# Side-chain swaps in a minibinder against a bacterial 2OG-Fe(II) oxygenase

The target is a bacterial 2OG-Fe(II) oxygenase.

Target sequence: MKQMSLFDEPTAVLPVNYYPEFLTLTEADALYQHCQQLQWQQNQIRMLGKTMPVPRLECIYGDEGCDYLYSKSVLLKPLPWTSSLAQLRQRITDMTGYSFRIVIGNQYRSGQDSIGWHNDSEASMGFNPAIASISLGSMRKFQIKPIGSKSTDFWLEHGSLLVMHPGCQSTHLHQVPKTNKVVSTRINLTFRPHIGGKR

Starting binder: SVPFENMSLDELAAYFKSKGVKLKSSENGFIYMEFLKPGEDPDSDDDDEVRDWVLIMVDADGNITVKMSDGPNINMDLVRAEVEANQ

This is the structural model for those sequences.
């Protein structure tokens, strides 16, 4: 299994930091159990003229009124922070100095659940957002690349934090590809800023 | 116009491949395409290749933004068809 750390990166500087042991195993297990009780749903998107379910489950928690509309067909209205999610947000803010107002959960139930190449560039996040991602459960490959260029693999470990710094979403795409490997559930918590409905 | 509505996902992938296009993403308001170089193996699944690309983004209000490389391998007829299908 290939692990990659920003300290071990041999070539191009990626606008990310990876913290493989951000949570202890005990903290990660407790958070995973908490996250299994969140309000998961499978949203619909319009893709190439078709309305289709996304190949994953999603949820959103956050500050009141911080709606997240990241495609024409997908509107996520945040539920109030749980105590565990609010504490996690504060811990990430303490480490990074970044402020976050929502968290989007993604649940990959099996190797057939995925998210394709994209960036996190919704207007609600403002200019050059920082994005912080907590991974829980099964290890899944995460790929990031400059648009049209070579990808870098990360194997996102249980309890890890990946920080994508301001500017990353303007120049890079990322994905979690499908795998035929038998894998169990992965939960990702992606923390994002929000300009509070400002237009 | 392209009859995407009548195609399965496998048929769509085959259609784009027949046009020299690797459809890398088509969800969450993103359509990301890479265009094969002349002579390139169309069956390569290598994400490490540097290719001409087009990124089509559709925001919550339905506004379309298109970014692309300036290389010669982009099939502009197909790009226009994708933009029209998302208006």
């Amino acid at each position: 299994m290939k692990q990659m750390s920003l300290f071990d990166e041999p070539t191009a500087v990626l606008p990310v930091n990876y913290y493989p042991e951000f949570l202890t195993l005990t903290e990660a297990d407790a958070l995973y159990q908490h996250c299994q009780q969140l309000q998961w749903q499978q949203n619909q998107i319009r893709m190439l003229g078709k309305t289709m379910p996304v190949p994953r489950l999603e949820c959103i928690y956050g500050d009141e009124g911080c709606d997240y509309l990241y495609s024409k067909s997908v509107l996520l209205k945040p539920l109030p922070w749980t105590s565990s999610l609010a504490q996690l947000r504060q811990r990430i803010t303490d480490m990074t100095g970044y402020s976050f107002r929502i968290v989007i959960g993604n649940q990959y139930r099996s190797g057939q659940d995925s998210i394709g190449w994209h960036n996190d560039s919704e207007a609600s996040m403002g200019f050059n957002p920082a994005i912080a991602s907590i991974s829980l459960g099964s290890m899944r490959k995460f790929q990031i690349k400059p648009i049209g260029s070579k990808s870098t693999d990360f194997w996102l470990e249980h309890g890890s934090l990946l920080v994508m710094h301001p500017g990353c979403q303007s120049t890079h795409l990322h994905q979690v590809p499908k795998t035929n490997k038998v894998v169990s559930t992965r939960i990702n918590l992606t923390f994002r800023p929000h300009i509070g409905g400002k237009r | 116009s392209v009859p995407f509505e009548n195609m399965s996902l496998d048929e769509l992938a085959a259609y784009f491949k027949s046009k020299g296009v690797k459809l890398k993403s088509s969800e969450n308001g993103f359509i990301y395409m890479e265009f094969l170089k002349p002579g390139e193996d169309p069956d390569s699944d290598d994400d490490d290749e540097v290719r001409d690309w087009v990124l089509i983004m559709v925001d919550a209000d339905g506004n379309i933004t298109v970014k692309m490389s300036d290389g010669p391998n982009i099939n502009m007829d197909l790009v226009r068809a994708e933009v029209e299908a998302n208006q």

All structures and outcomes here come from computational predictions of the binding interface, not from measurements.

## 1. L12F

L12F is predicted to be neutral against the starting binder, which serves as the first reference. In the binder's first helix, L12 rests against target L48. Phenylalanine keeps that contact and reaches target K50, while binder K24 meets target W117. The added surface brings no evident benefit, so leucine stays.

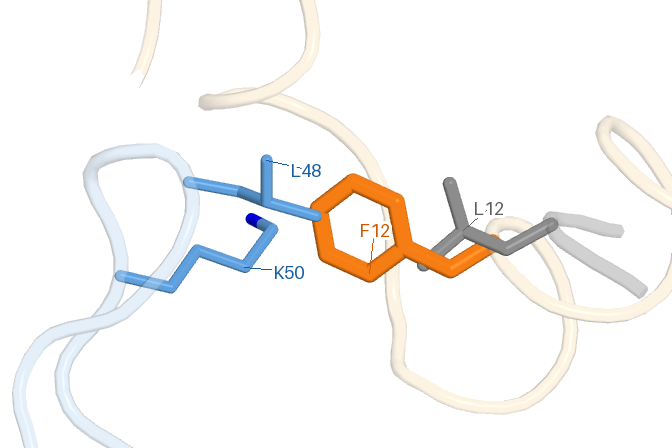
L12F beside target L48 and K50, with the old side chain in gray, the new one in orange and target residues in blue. Throughout, dashed lines are the polar contacts of just the one model drawn; the discussion ignores those that don't recur across predictions.

## 2. V50N

The V50N swap is expected to neither help nor hurt. The loop valine only grazes target G148 and S149, and asparagine finds no lasting partner, so there is apparently little to lose.

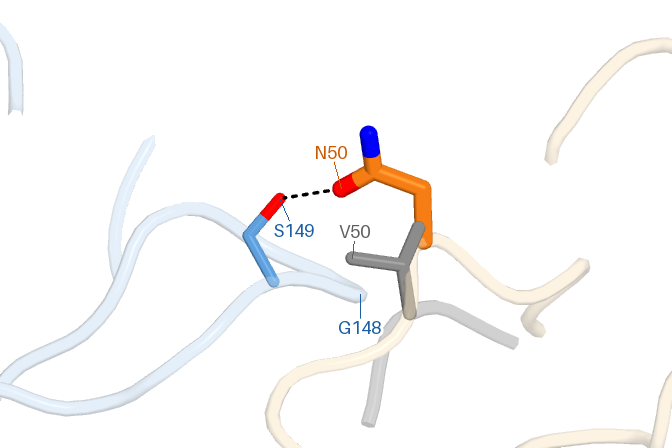
V50N with target G148 and S149.

## 3. M7W

M7W is computed to make little difference. Binder M7 hydrogen-bonds to target K50 through its backbone, whereas tryptophan merely brushes that lysine. The contacts do not explain why losing this bond costs so little.

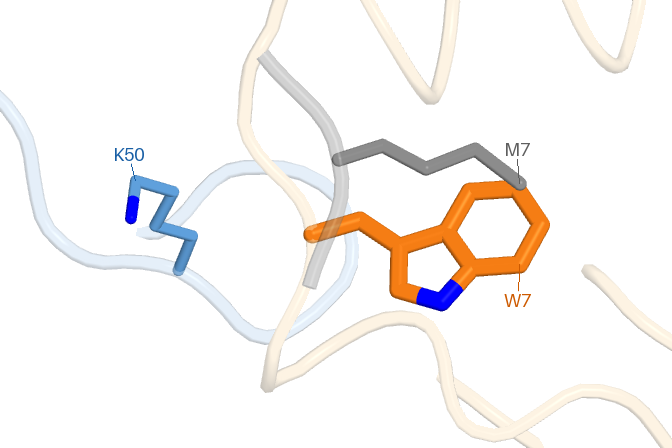
M7W next to target K50.

## 4. F4Y

The F4Y mutant is expected to bind about as well as the reference. Either ring lies against target L48, and the tyrosine hydroxyl picks up no hydrogen bond to the target.

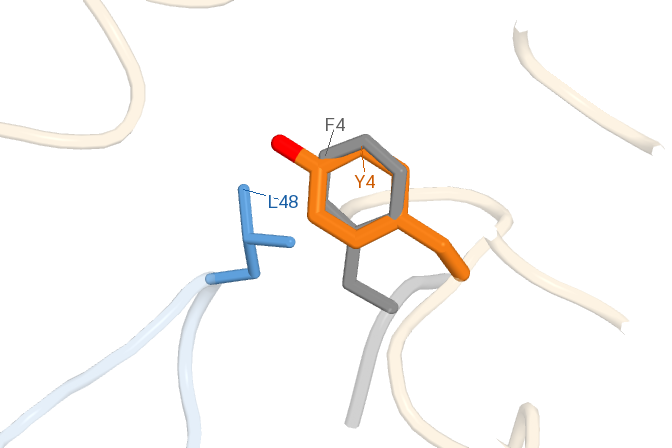
F4Y and target L48.

## 5. A60F/G62W

Together, A60F/G62W are predicted to leave the stability of the complex unchanged. Binder position 60 trades its contact with target L69 for Y70 and S71. Binder G62 skims target K72, but tryptophan there has no consistent contact. The extra bulk seems mostly to relocate the packing.

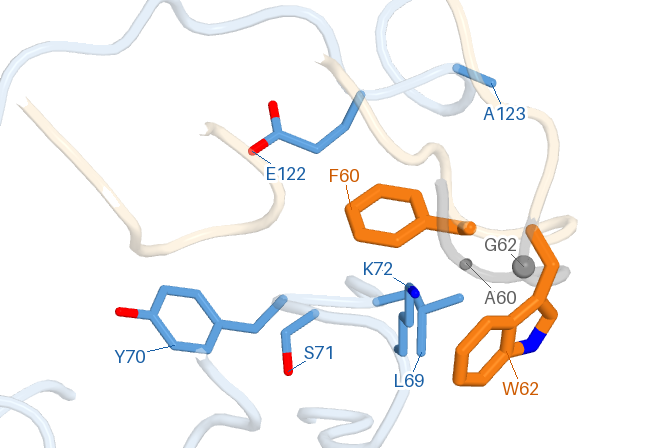
A60F/G62W with target L69, Y70, S71 and K72.

## 6. S26T/G29S

S26T/G29S is computed to be neutral. Binder S26 sits against target M47, which threonine touches only lightly. Serine at 29 makes glancing contact with target M47, Y70 and S71, where glycine has no steady partner. Elsewhere, binder S25 loses its packing against target G116, and binder K24 approaches the like-charged target K145. Neither new side chain gains a firm hold.

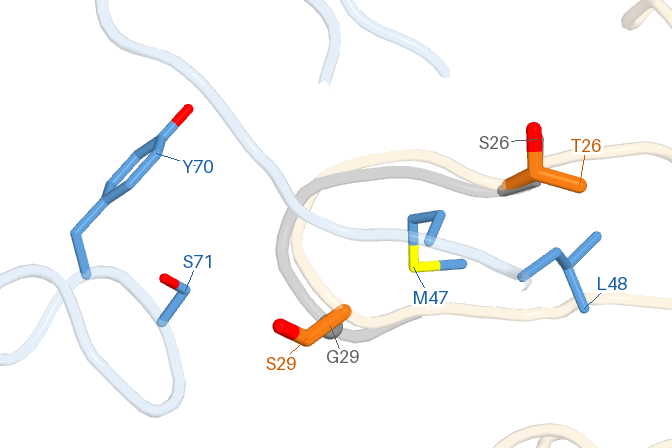
S26T/G29S among target M47, L48, Y70 and S71.

## 7. E34D/D47S

E34D/D47S is predicted to destabilize the complex severely. In the reference, binder E34 forms a salt bridge with target K145, while binder D47 only skirts target Q143, K150 and S151. The mutant cannot be placed reliably on the target, so its contacts are unknown.

Aspartate is one methylene shorter than glutamate and may fail to reach the lysine. That is a plausible cause, although D47S could share the blame. Neither swap is kept.

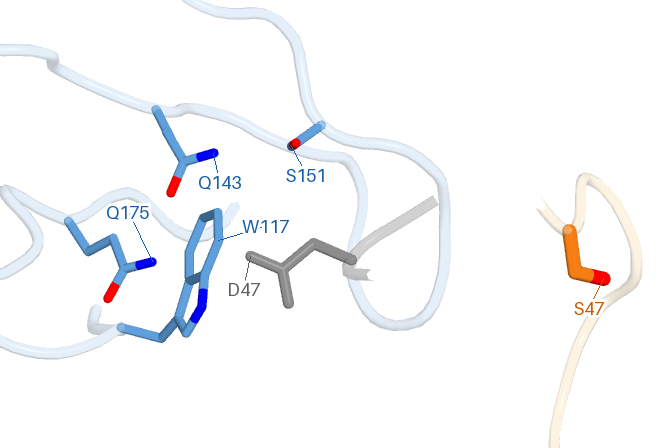
D47S, overlaid on the reference pose, with target W117, Q143, S151 and Q175.

## 8. N28D

No appreciable change is predicted for N28D. Binder N28 hydrogen-bonds to target R56 and leans on target Y70. Aspartate gives up the bond, keeps Y70 and adds target I45, while binder E27 settles against target G116. These gains and losses may cancel.

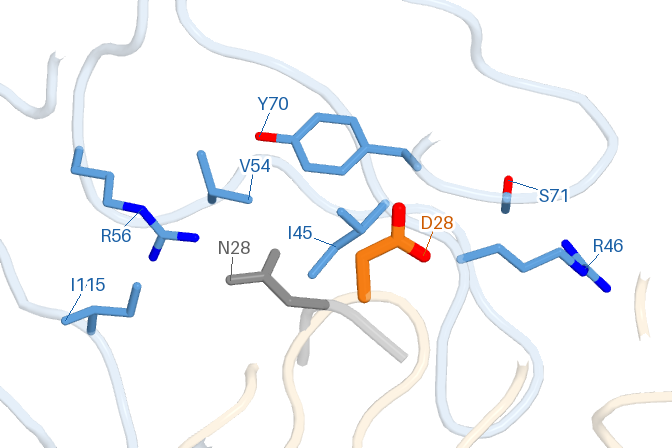
N28D with nearby target residues, including I45, R56 and Y70.

## 9. N28E/Y32T

The N28E/Y32T mutant is expected to be a far weaker binder, and no dependable binding geometry emerges for it. In the reference, binder Y32 nestles against target W117, K145 and L173, and hydrogen-bonds to K145 and the backbone of target G148. Threonine probably lacks the reach and flat surface to do the same.

Since position 28 tolerates aspartate and the loss of its bond to target R56, the missing tyrosine is the likelier cause, though the longer glutamate may also hurt. The starting binder remains the reference.

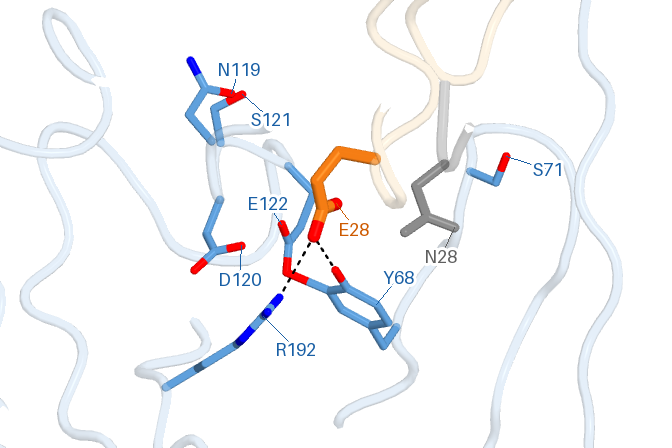
N28E with target residues including Y68, N119, D120 and E122.

## 10. W53Y

W53Y is computed to be neither favorable nor unfavorable. Both rings cover target I147 and G148, suggesting that the smaller one suffices. Binder K67 gains a hydrogen bond to the backbone of target S170, and binder E27 loses contact with target I115.

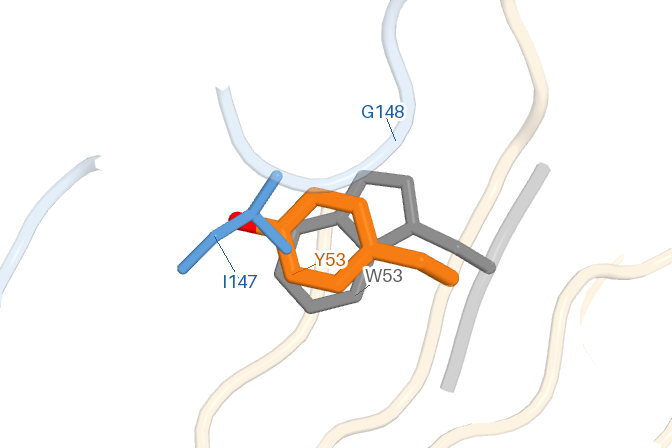
W53Y beside target I147 and G148.

## 11. S26I

S26I is predicted to stabilize the complex greatly, and this mutant becomes the reference. Like serine, isoleucine on the binder's first strand meets target M47, but it offers the methionine a nonpolar surface in place of a hydroxyl. Other contacts appear as well: binder V58 with target M47, binder I31 with target L48, and binder E27 with target G116. A reasonable inference is that removing the polar group lets a hydrophobic cluster close around M47 and L48.

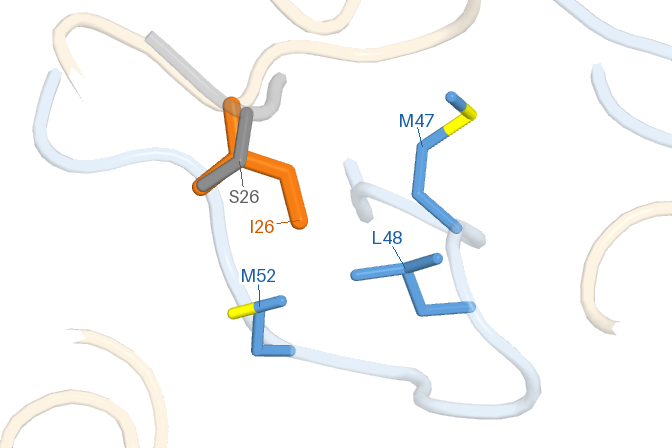
S26I with target M47, L48 and M52.

## 12. L23G/F30Q

Added to S26I, L23G/F30Q is predicted to be beneficial, and both swaps join the reference. On the binder's second strand, F30 lies against target W117, H118, N119 and L173. Glutamine retains H118 and hydrogen-bonds to target S121 and to both the backbone and side chain of N119. Its amide, which can donate and accept hydrogen bonds, appears to suit this polar loop.

The binder also shifts. Its F16, E27 and V50 gain contacts with target L48, H118 and S149, respectively, while its E5 leaves target G49 and its N28 draws back from target I45 and Y70. Position 23 has no lasting target contact before or after, but glycine could enable the shift, so the credit belongs to the pair.

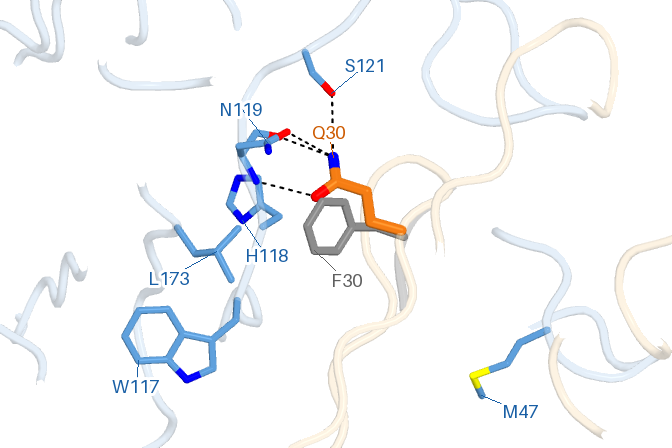
F30Q with target residues including W117, H118, N119 and S121.

## 13. A60R/E82R

A60R/E82R is computed to be strongly unfavorable and is not carried forward. Arginine at binder position 60 keeps alanine's contact with target L69 and adds a salt bridge to target E122. In the binder's second helix, however, E82 rests on target L48, and arginine there loses touch with the target. Binder L12, V50 and L55 also part from target K50, S149 and I147, respectively. The lost packing may outweigh the new salt bridge, but which swap is responsible is unresolved.

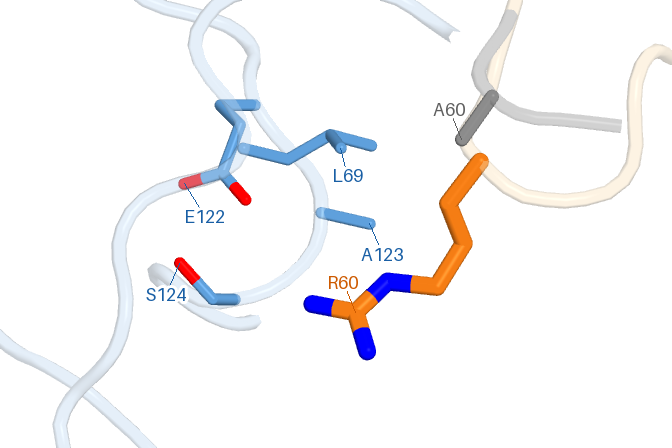
A60R with target L69, E122, A123 and S124.

## 14. I26A/L55F

I26A/L55F is expected to bind much as the reference does, and is not adopted. Binder I26 now contacts target I45 and M47, while alanine holds only M47. On the binder's third strand, position 55 switches from target I147 to L173, and binder L12 loses target K50. Nonpolar character may matter more than size at 26, or F55 may offset a loss there.

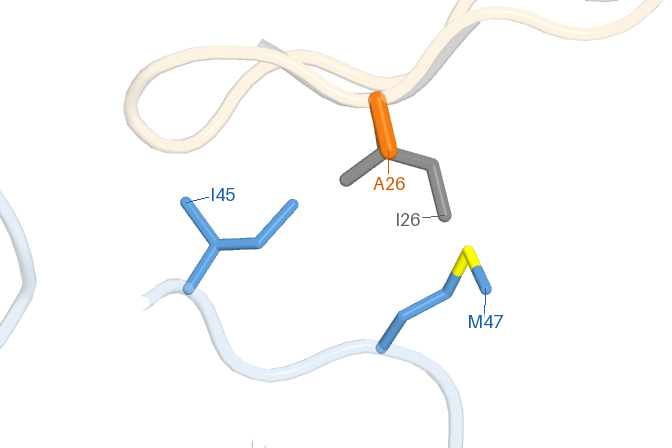
I26A beside target I45 and M47.

## 15. N28P/E82V

The N28P/E82V swaps are expected to help, and both are kept. In the reference, binder N28 only brushes target Y68, Y70 and H118 through D120, whereas proline sits against target I45 and Y70. Valine at binder position 82 preserves the contact with target L48 without placing a charge beside it. Binder L12 and I31 also gain packing against L48, and I31 against target M47. Both swaps plausibly match nonpolar surfaces better, though neither is tested alone.

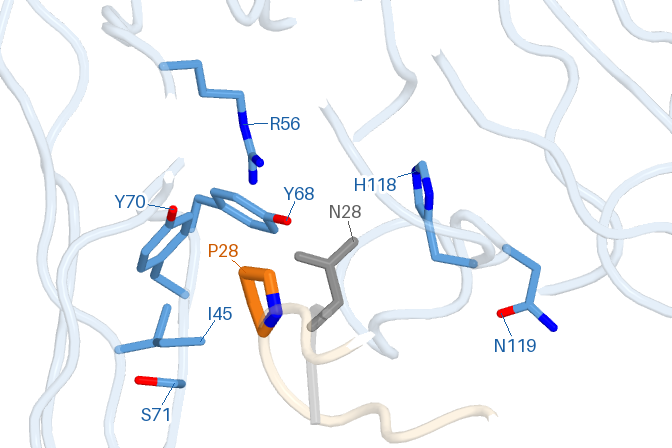
N28P with target residues including I45, R56, Y68 and Y70.

## The final design and what the target wants

The best design overall carries L23G/S26I/N28P/F30Q/E82V. It is predicted to be a far stronger binder than the start, with a confidently modelled interface.

Final binder: SVPFENMSLDELAAYFKSKGVKGKSIEPGQIYMEFLKPGEDPDSDDDDEVRDWVLIMVDADGNITVKMSDGPNINMDLVRAVVEANQ

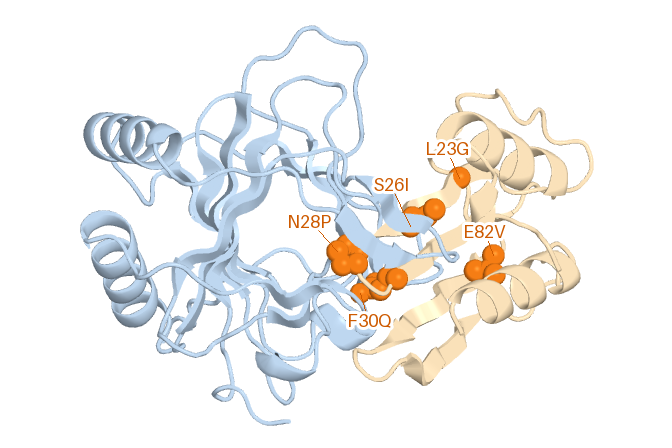
The whole final complex, with the target in pale blue, the binder in pale orange and side chains that differ from the start as orange spheres.

The predictions favor a nonpolar surround for target M47 and L48, supplied by binder F4, L12, F16, I26, I31 and V82. The clearest preference is for a hydrophobic side chain over serine at 26. Proline at 28, favored together with V82, extends this surface to target I45 and Y70.

Along the target's polar features, the predictions favor matched hydrogen bonds and charges. Binder Q30, introduced with G23, engages target N119 and S121. Binder S25 and E27 bond to the target backbone at W117 and G116, and E27 also pairs with target R56. Binder Y32 and E34 hold target K145, and either tryptophan or tyrosine at 53 covers target I147 and G148.

The predictions argue against shortening binder Y32 or E34, although each warning rests on a double swap, and against placing arginines at both 60 and 82. Larger aromatic side chains at binder positions 4, 7, 12, 60 and 62 offer no computed advantage.